Substitutions in a nanobody against a Bacillus DUF1878 family protein

A phenylalanine on one of the target's helices marks this site, with glutamates nearby and a leucine and tyrosine on a neighboring loop. The target is a DUF1878 family protein from Bacillus, possibly just one domain of it, and the binder is a 119-residue nanobody. All structures and binding changes here are computed, and none has been checked by measurement.

Target: METIEKRIERLEYYQKLMLELVDLESWPLHHLVMKRKLSEEEVEELFYLCEELTVEYKNQKAEGFVGFTPLLQDFIGRLNEKLSPLETIEALHKEQLYQPLMLILKHTIIEQHSKSS

Starting nanobody: EVQLVESGGGLVQPGGSLRLSCAASGFTFNRSQMSWVRQAPGKGLEWVSYIISSFGFKNYADSVKGRFTISRDNSKNTLYLQMNSLRAEDTASYYCARNAGDGFDADVWGQGTLVTVSS

In silico complex, binder last:
Amino acid sequence: METIEKRIERLEYYQKLMLELVDLESWPLHHLVMKRKLSEEEVEELFYLCEELTVEYKNQKAEGFVGFTPLLQDFIGRLNEKLSPLETIEALHKEQLYQPLMLILKHTIIEQHSKSS
Amino acid sequence: EVQLVESGGGLVQPGGSLRLSCAASGFTFNRSQMSWVRQAPGKGLEWVSYIISSFGFKNYADSVKGRFTISRDNSKNTLYLQMNSLRAEDTASYYCARNAGDGFDADVWGQGTLVTVSS
Repeated sequence: METIEKRIERLEYYQKLMLELVDLESWPLHHLVMKRKLSEEEVEELFYLCEELTVEYKNQKAEGFVGFTPLLQDFIGRLNEKLSPLETIEALHKEQLYQPLMLILKHTIIEQHSKSS
Repeated sequence: EVQLVESGGGLVQPGGSLRLSCAASGFTFNRSQMSWVRQAPGKGLEWVSYIISSFGFKNYADSVKGRFTISRDNSKNTLYLQMNSLRAEDTASYYCARNAGDGFDADVWGQGTLVTVSS
């Protein structure tokens, strides 16, 4: 009779086998979600955040904003603690999710590092 | 050739239900973000619902939240809209759309399917 613990071990083994069959480099956000052990609810929260900030970015751009440090700070401050901001931005961008937002957030990070050096 | 073909519209009584389908071809459906957009007679376009390519993330306009459900079947390259508790104000042509990579803009549209909610 299979215990709950043994069932979990078998399912984790099947997950390993399935990951060997997929090209994870093409799916870096999927890989990140599994690596950082995000729940479905935590992933939904990430997408709601990105959707809200995409709208805010478009509004600010239409109003003539040229710098987006406060938008980046809002993203970092609301991002799930399990996630690194730059890694998450790159994963979303590579999966073609929220690309305008991700590009401006990455650009803003790069500008901040250039100024601090 | 990129195509989106809607079906499932028709005449329905208030409180009734319909399921719309959108058959997609000519592109990689499982990596595409998809929307339903509607246009009531004599009105502008109204975004109804949005679903991203994976993870099952979906969102809805407030006017349909709780009554409509967007879904997709990547194995059949098909987008769905289940419409329940229909009201007269839901009367519109419903369009399936593929979103461009910049988020909310659509770059491919279907021809639409008419939904009429009337006694």

Numbering is sequential along each chain, not by an antibody scheme. In the starting model, CDR2 residues I52, F55 and F57 surround target F47. CDR1 reaches target W27 and L97, while CDR3 lies against target E51, T54, V55 and P100. Substitutions are always in the binder, and each mutant is built on and compared with the reference, meaning the best design so far.

1. With G101F and D102L in CDR3, the binder likely ranks above the reference. D102 lay against target P100, whereas L102 packs against target E51, T54 and V55. Removing a negative charge near E51 plausibly helps. F101 finds no steady partner, and G101 only grazed the target. Binder F104 trades target E51 and V55 for K58, and binder Y50 engages target E51 and Y98. Neither substitution is isolated, and both carry forward.

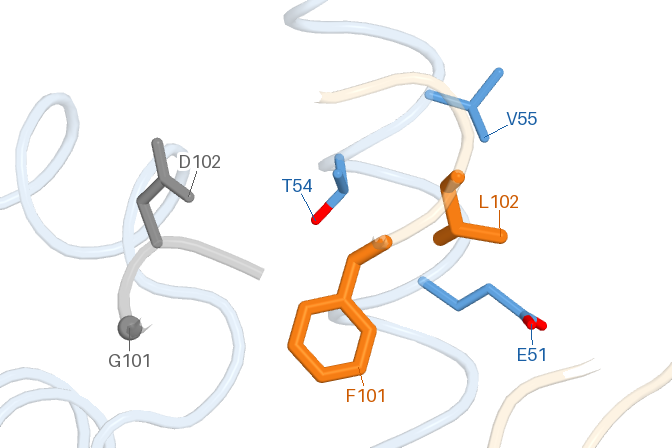
D102L and G101F near target E51, T54 and V55, with the old binder laid onto the new pose; old side chains are gray, new ones orange and target residues blue. Here and below, any dashes link polar atoms that lie close in one sampled model; the text counts only contacts that most of the models share.

2. Relative to the reference, Y50R, F57I and L102F make the predicted interaction weaker. R50 forms a salt bridge with target E51 but gives up the tyrosine's hydrogen bond and packing with target Y98. I57 trades target Y48 for V43, and F102 keeps only target E51. The pose shifts, and binder N59 loses target E51 too. The new charge pair apparently cannot cover these losses.

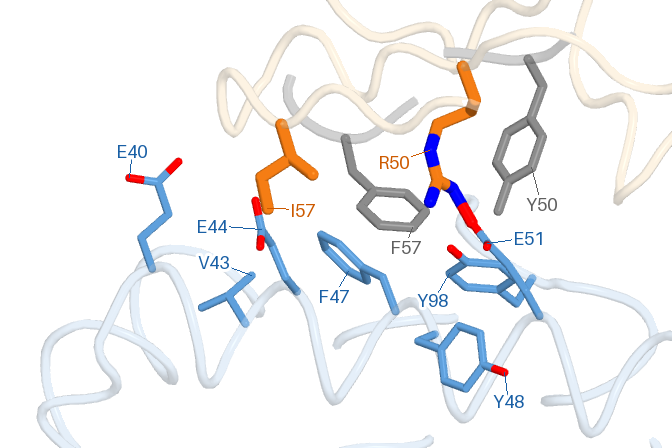
F57I and Y50R with target V43, F47, Y48, E51 and Y98.

3. The computed verdict on Y50F with F55M is strongly detrimental. No reliable pose emerges, so we can only reason from the old contacts. Phenylalanine lacks the hydroxyl that Y50 offers target E51 and Y98. Methionine replaces a rigid ring, nestled among target L29, H30, V33, V43 and F47, with a flexible chain. Either could be costly.

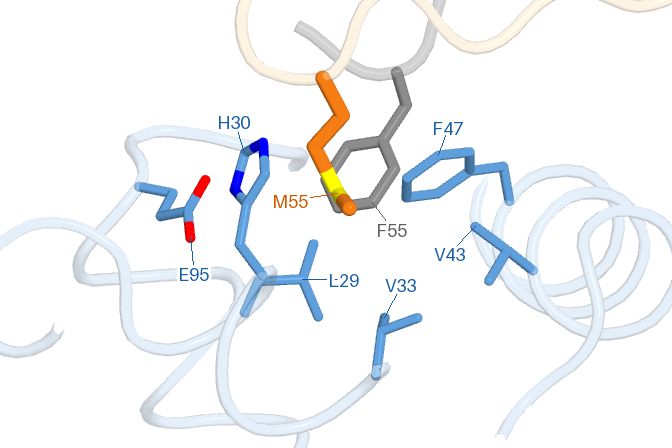
F55M among target L29, H30, V33, V43 and F47.

4. F55Y with L102F likely ranks far below the reference. The model cannot place this mutant with confidence. Y55 would bring a hydroxyl into a mostly nonpolar pocket, and F102 needs more room than leucine beside target T54 and V55. Both explanations are inferences.

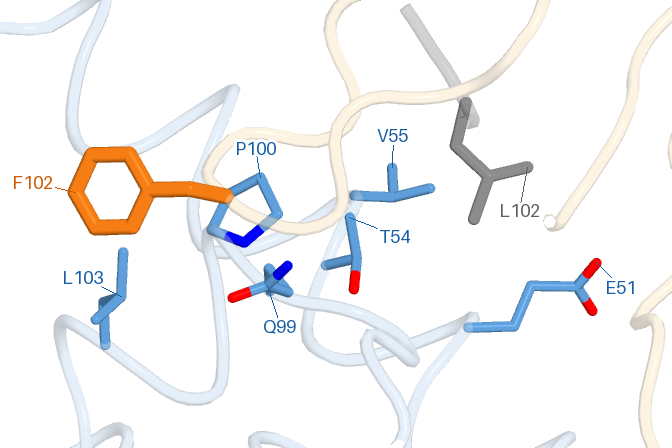
L102F near target E51, T54 and V55, with the mutant laid onto the reference pose.

5. S54G, F57L and L102I together greatly weaken the predicted association. The binding mode is again uncertain. Glycine removes the hydroxyl that bonded to target H30, leucine removes the ring lying on target F47 and Y48, and isoleucine moves the branch point at 102. Their effects cannot be separated.

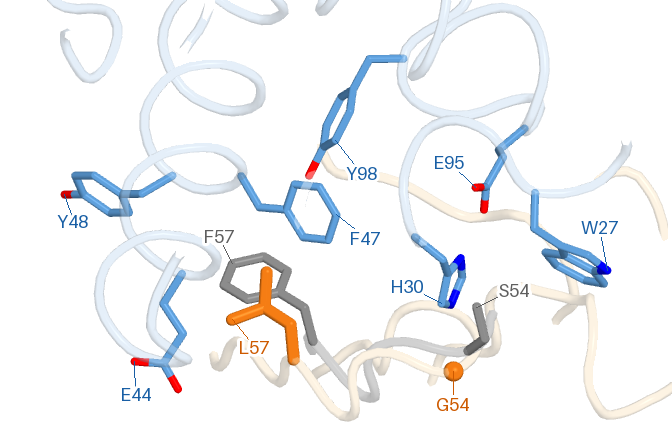
F57L and S54G near target H30, E44, F47 and Y48.

6. Between the reference and the mutant carrying N30L, S54F and F57I, the better predicted binder is the reference, by a wide margin. There is no trustworthy pose to inspect. Binder N30 had no stable contact, so suspicion falls on the other changes: a bulky ring replaces the serine bonded to target H30, and position 57 loses its aromatic face.

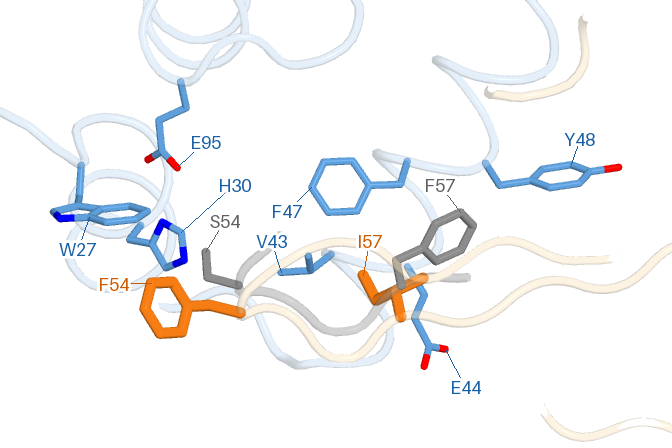
F57I and S54F near target H30, E44, F47 and Y48.

7. I52L makes the predicted interaction stronger. Leucine keeps isoleucine's contacts with target F47 and L97 and also reaches target Y98. The two side chains are equally large and similarly hydrophobic, so branching farther from the backbone probably fits better in this background. This mutant becomes the reference.

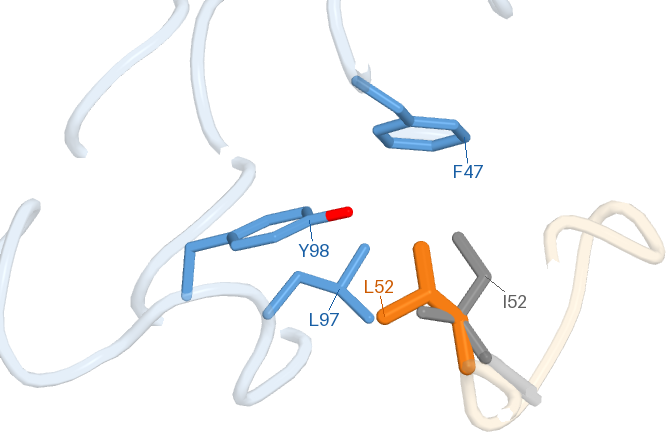
I52L with target F47, L97 and Y98.

8. The computed verdict on R31Q, L52I and F57H is detrimental. H57 retains the phenylalanine's packing and adds hydrogen bonds to target E44 and E51, while binder D105 gains a salt bridge with target K58. However, Q31 abandons the arginine's hold on target S26 and W27, and I52 loses target Y98. Binder L102 also lets go of target E51 and T54, and binder G103 of target K58. Extra polar contacts do not guarantee a better design.

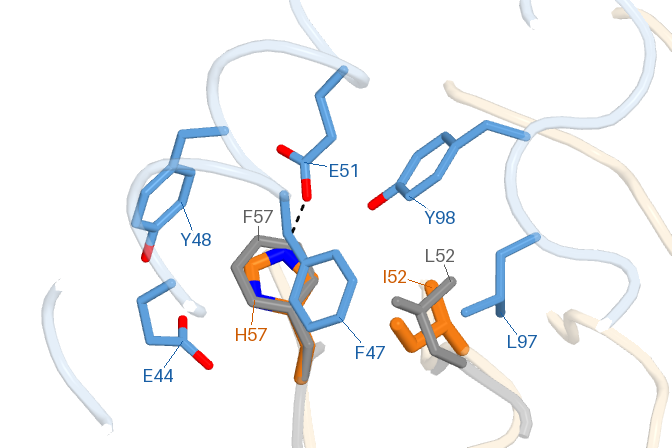
F57H and L52I with target E44, F47, Y48, E51, L97 and Y98.

9. With L52I, F57I and F101L, the binder likely ranks far below the reference. I52 loses target Y98, and I57 exchanges target Y48 and E51 for V43 and E44. L101 touches target Y98 just as F101 does in the reference, but binder N59, L102 and G103 all shed contacts. The lost ring at 57 is a plausible contributor, though it is not isolated.

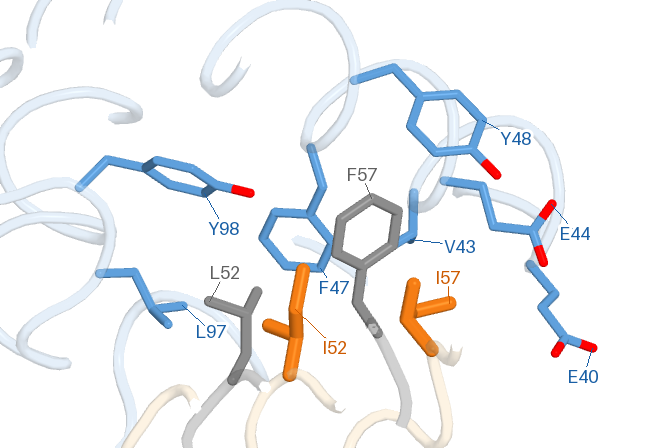
F57I and L52I with target V43, E44, F47, Y48, L97 and Y98.

10. G103R sharply weakens the predicted association. The glycine's backbone accepted a hydrogen bond from target K58, and the mutant has no dependable pose. Arginine would put bulk and positive charge near that lysine, and may also restrict the shape of CDR3.

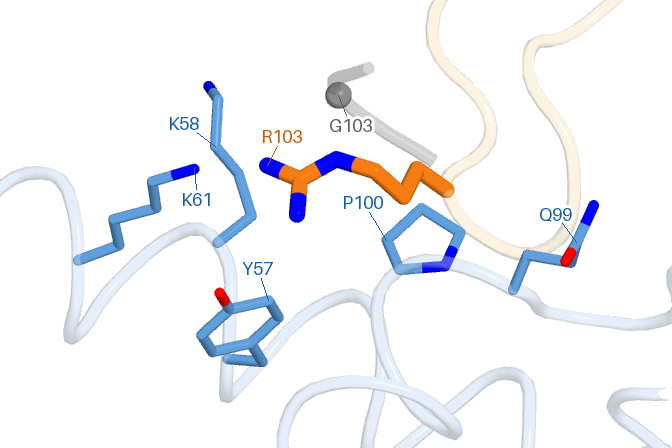
G103R near target Y57, K58 and K61, with the mutant laid onto the reference pose.

11. Of the reference and the mutant with Y50F, L52G and F55S, the reference is by far the better predicted binder. The complex is left unresolved. Much of the hydrophobic surface around target F47 disappears, along with the hydroxyl serving target E51 and Y98, so there is probably little left to anchor CDR2.

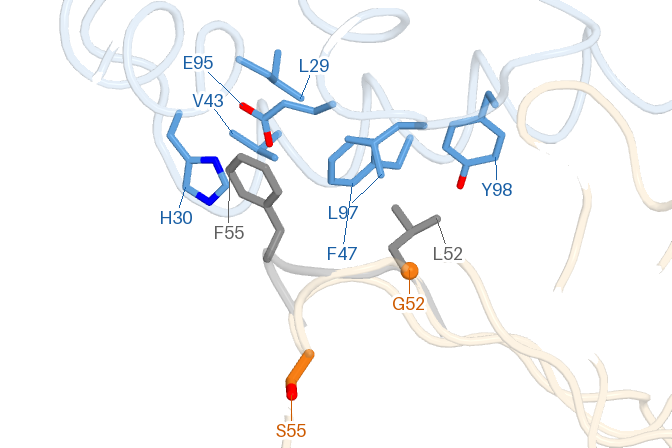
F55S and L52G near target L29, V43, F47, L97 and Y98, with the mutant laid onto the reference pose.

12. F57P makes the predicted interaction much weaker. F57 covered target F47, Y48 and E51, and the mutant gives no convincing placement. Proline cannot span that surface and may distort the CDR2 backbone as well.

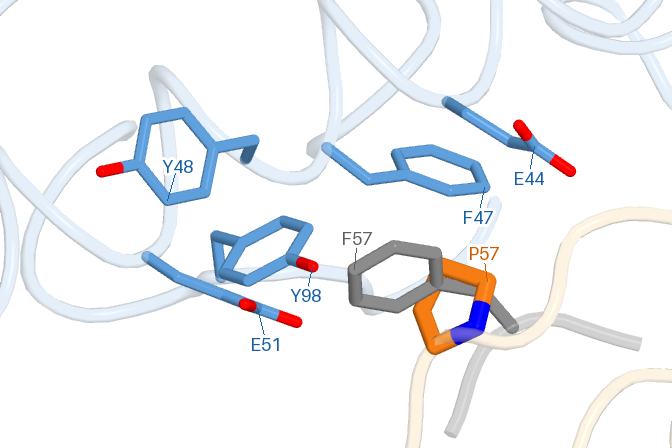
F57P near target F47, Y48 and E51.

13. The computed verdict on L102R is detrimental. Leucine packed against target E51, T54 and V55. Rather than pairing with that glutamate, R102 hydrogen-bonds to the backbone of target I76, L79, N80 and L83 in a different pose. This suggests that the original site suits a compact hydrophobic residue better.

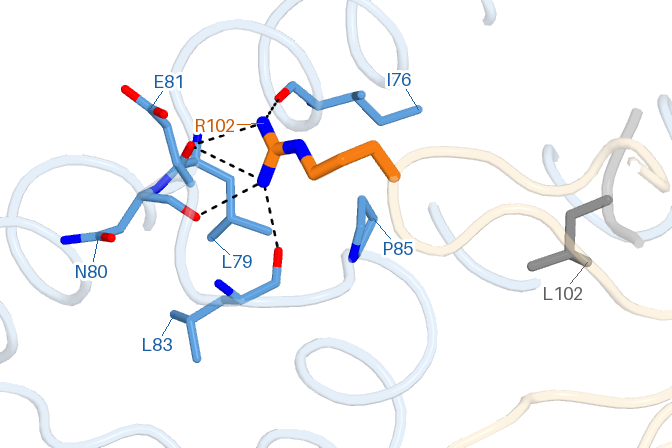
L102R with target I76, L79, N80 and L83, with the old binder laid onto the new pose.

14. With F57R, the binder likely ranks far below the reference. Target E44 and E51 might seem to invite arginine, but no credible pose results. Together with the other replacements at 57, this suggests that a flat, nonpolar ring against target F47 and Y48 matters more than complementary charge.

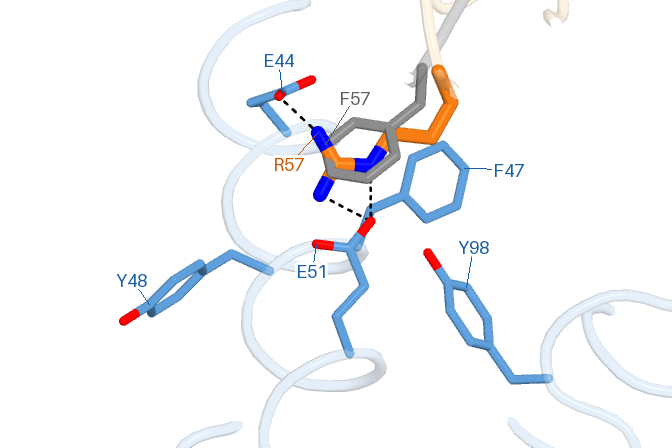
F57R near target E44, F47, Y48 and E51.

15. L52W greatly weakens the predicted association. Leucine fitted among target F47, L97 and Y98, whereas the tryptophan mutant cannot be positioned reliably. The indole is probably too large for that space, however hydrophobic it is.

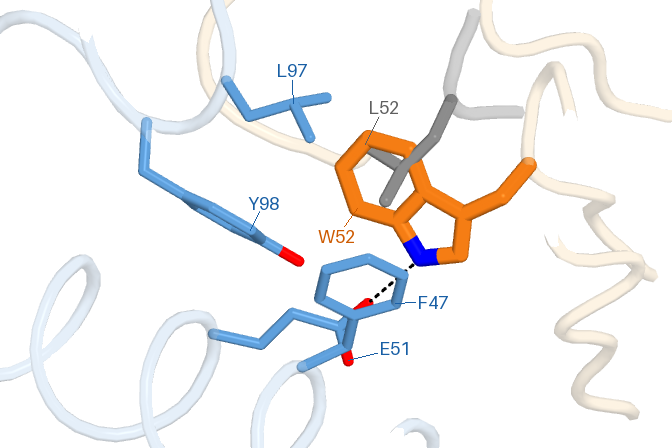
L52W near target F47, L97 and Y98.

16. Between the reference and the mutant carrying Q33H, L52I and N59S, the better predicted binder is the mutant. Q33 bonded to the backbone of target Y98; H33 bonds to that of target E95 and adds packing on target Q96 and L97. S59 keeps the hydrogen bond to target E51, and I52 now reaches target Y98, so leucine's earlier advantage seems to depend on context. Binder F101 gains target L97, although binder R31 and G103 lose their hydrogen bonds. All three substitutions are kept, with no way to credit just one.

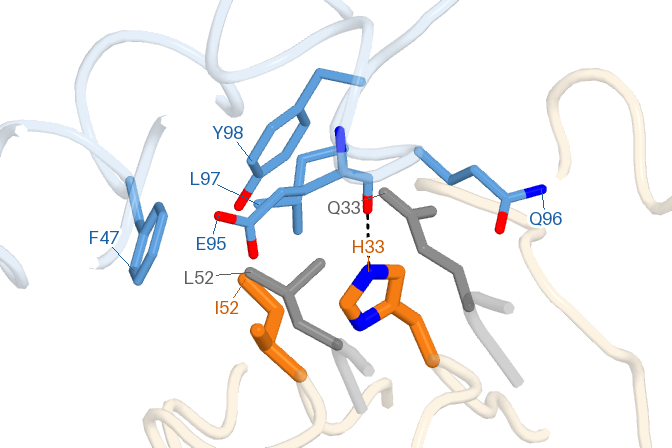
L52I and Q33H with target F47, E95, Q96, L97 and Y98.

That last mutant is the best design overall. It differs from the start by Q33H, N59S, G101F and D102L, has a confidently modelled interface, and is predicted to bind far better.

Final nanobody: EVQLVESGGGLVQPGGSLRLSCAASGFTFNRSHMSWVRQAPGKGLEWVSYIISSFGFKSYADSVKGRFTISRDNSKNTLYLQMNSLRAEDTASYYCARNAFLGFDADVWGQGTLVTVSS

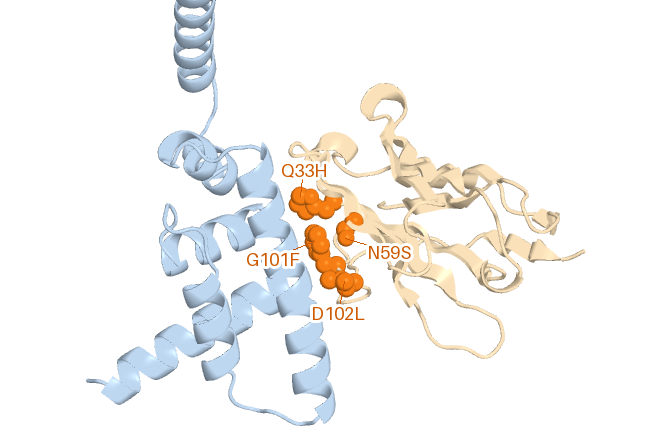
The whole final complex, with the target pale blue, the binder pale orange and side chains that differ from the start shown as orange spheres.

For this target, the predictions favor a hydrophobic CDR2 wrapped around target F47: phenylalanine at binder 55 and 57, and isoleucine or leucine at 52. Around it they favor neutral hydrogen-bonding residues, with binder Y50 and S59 on target E51, S54 on target H30, and H33 on the backbone of target E95. In CDR3 they favor F101 against target L97 and Y98, L102 against target E51 and T54, glycine at 103, and F104 against target Y57, K58 and P100. The evidence for binder 33, 50, 54, 55, 59 and 101 comes only from combined substitutions, and F104 is never varied.

The predictions argue most directly against arginine at binder 57, 102 or 103, proline at 57, and tryptophan at 52. Despite the glutamates at this site, close-fitting packing fares better in these models than added positive charge.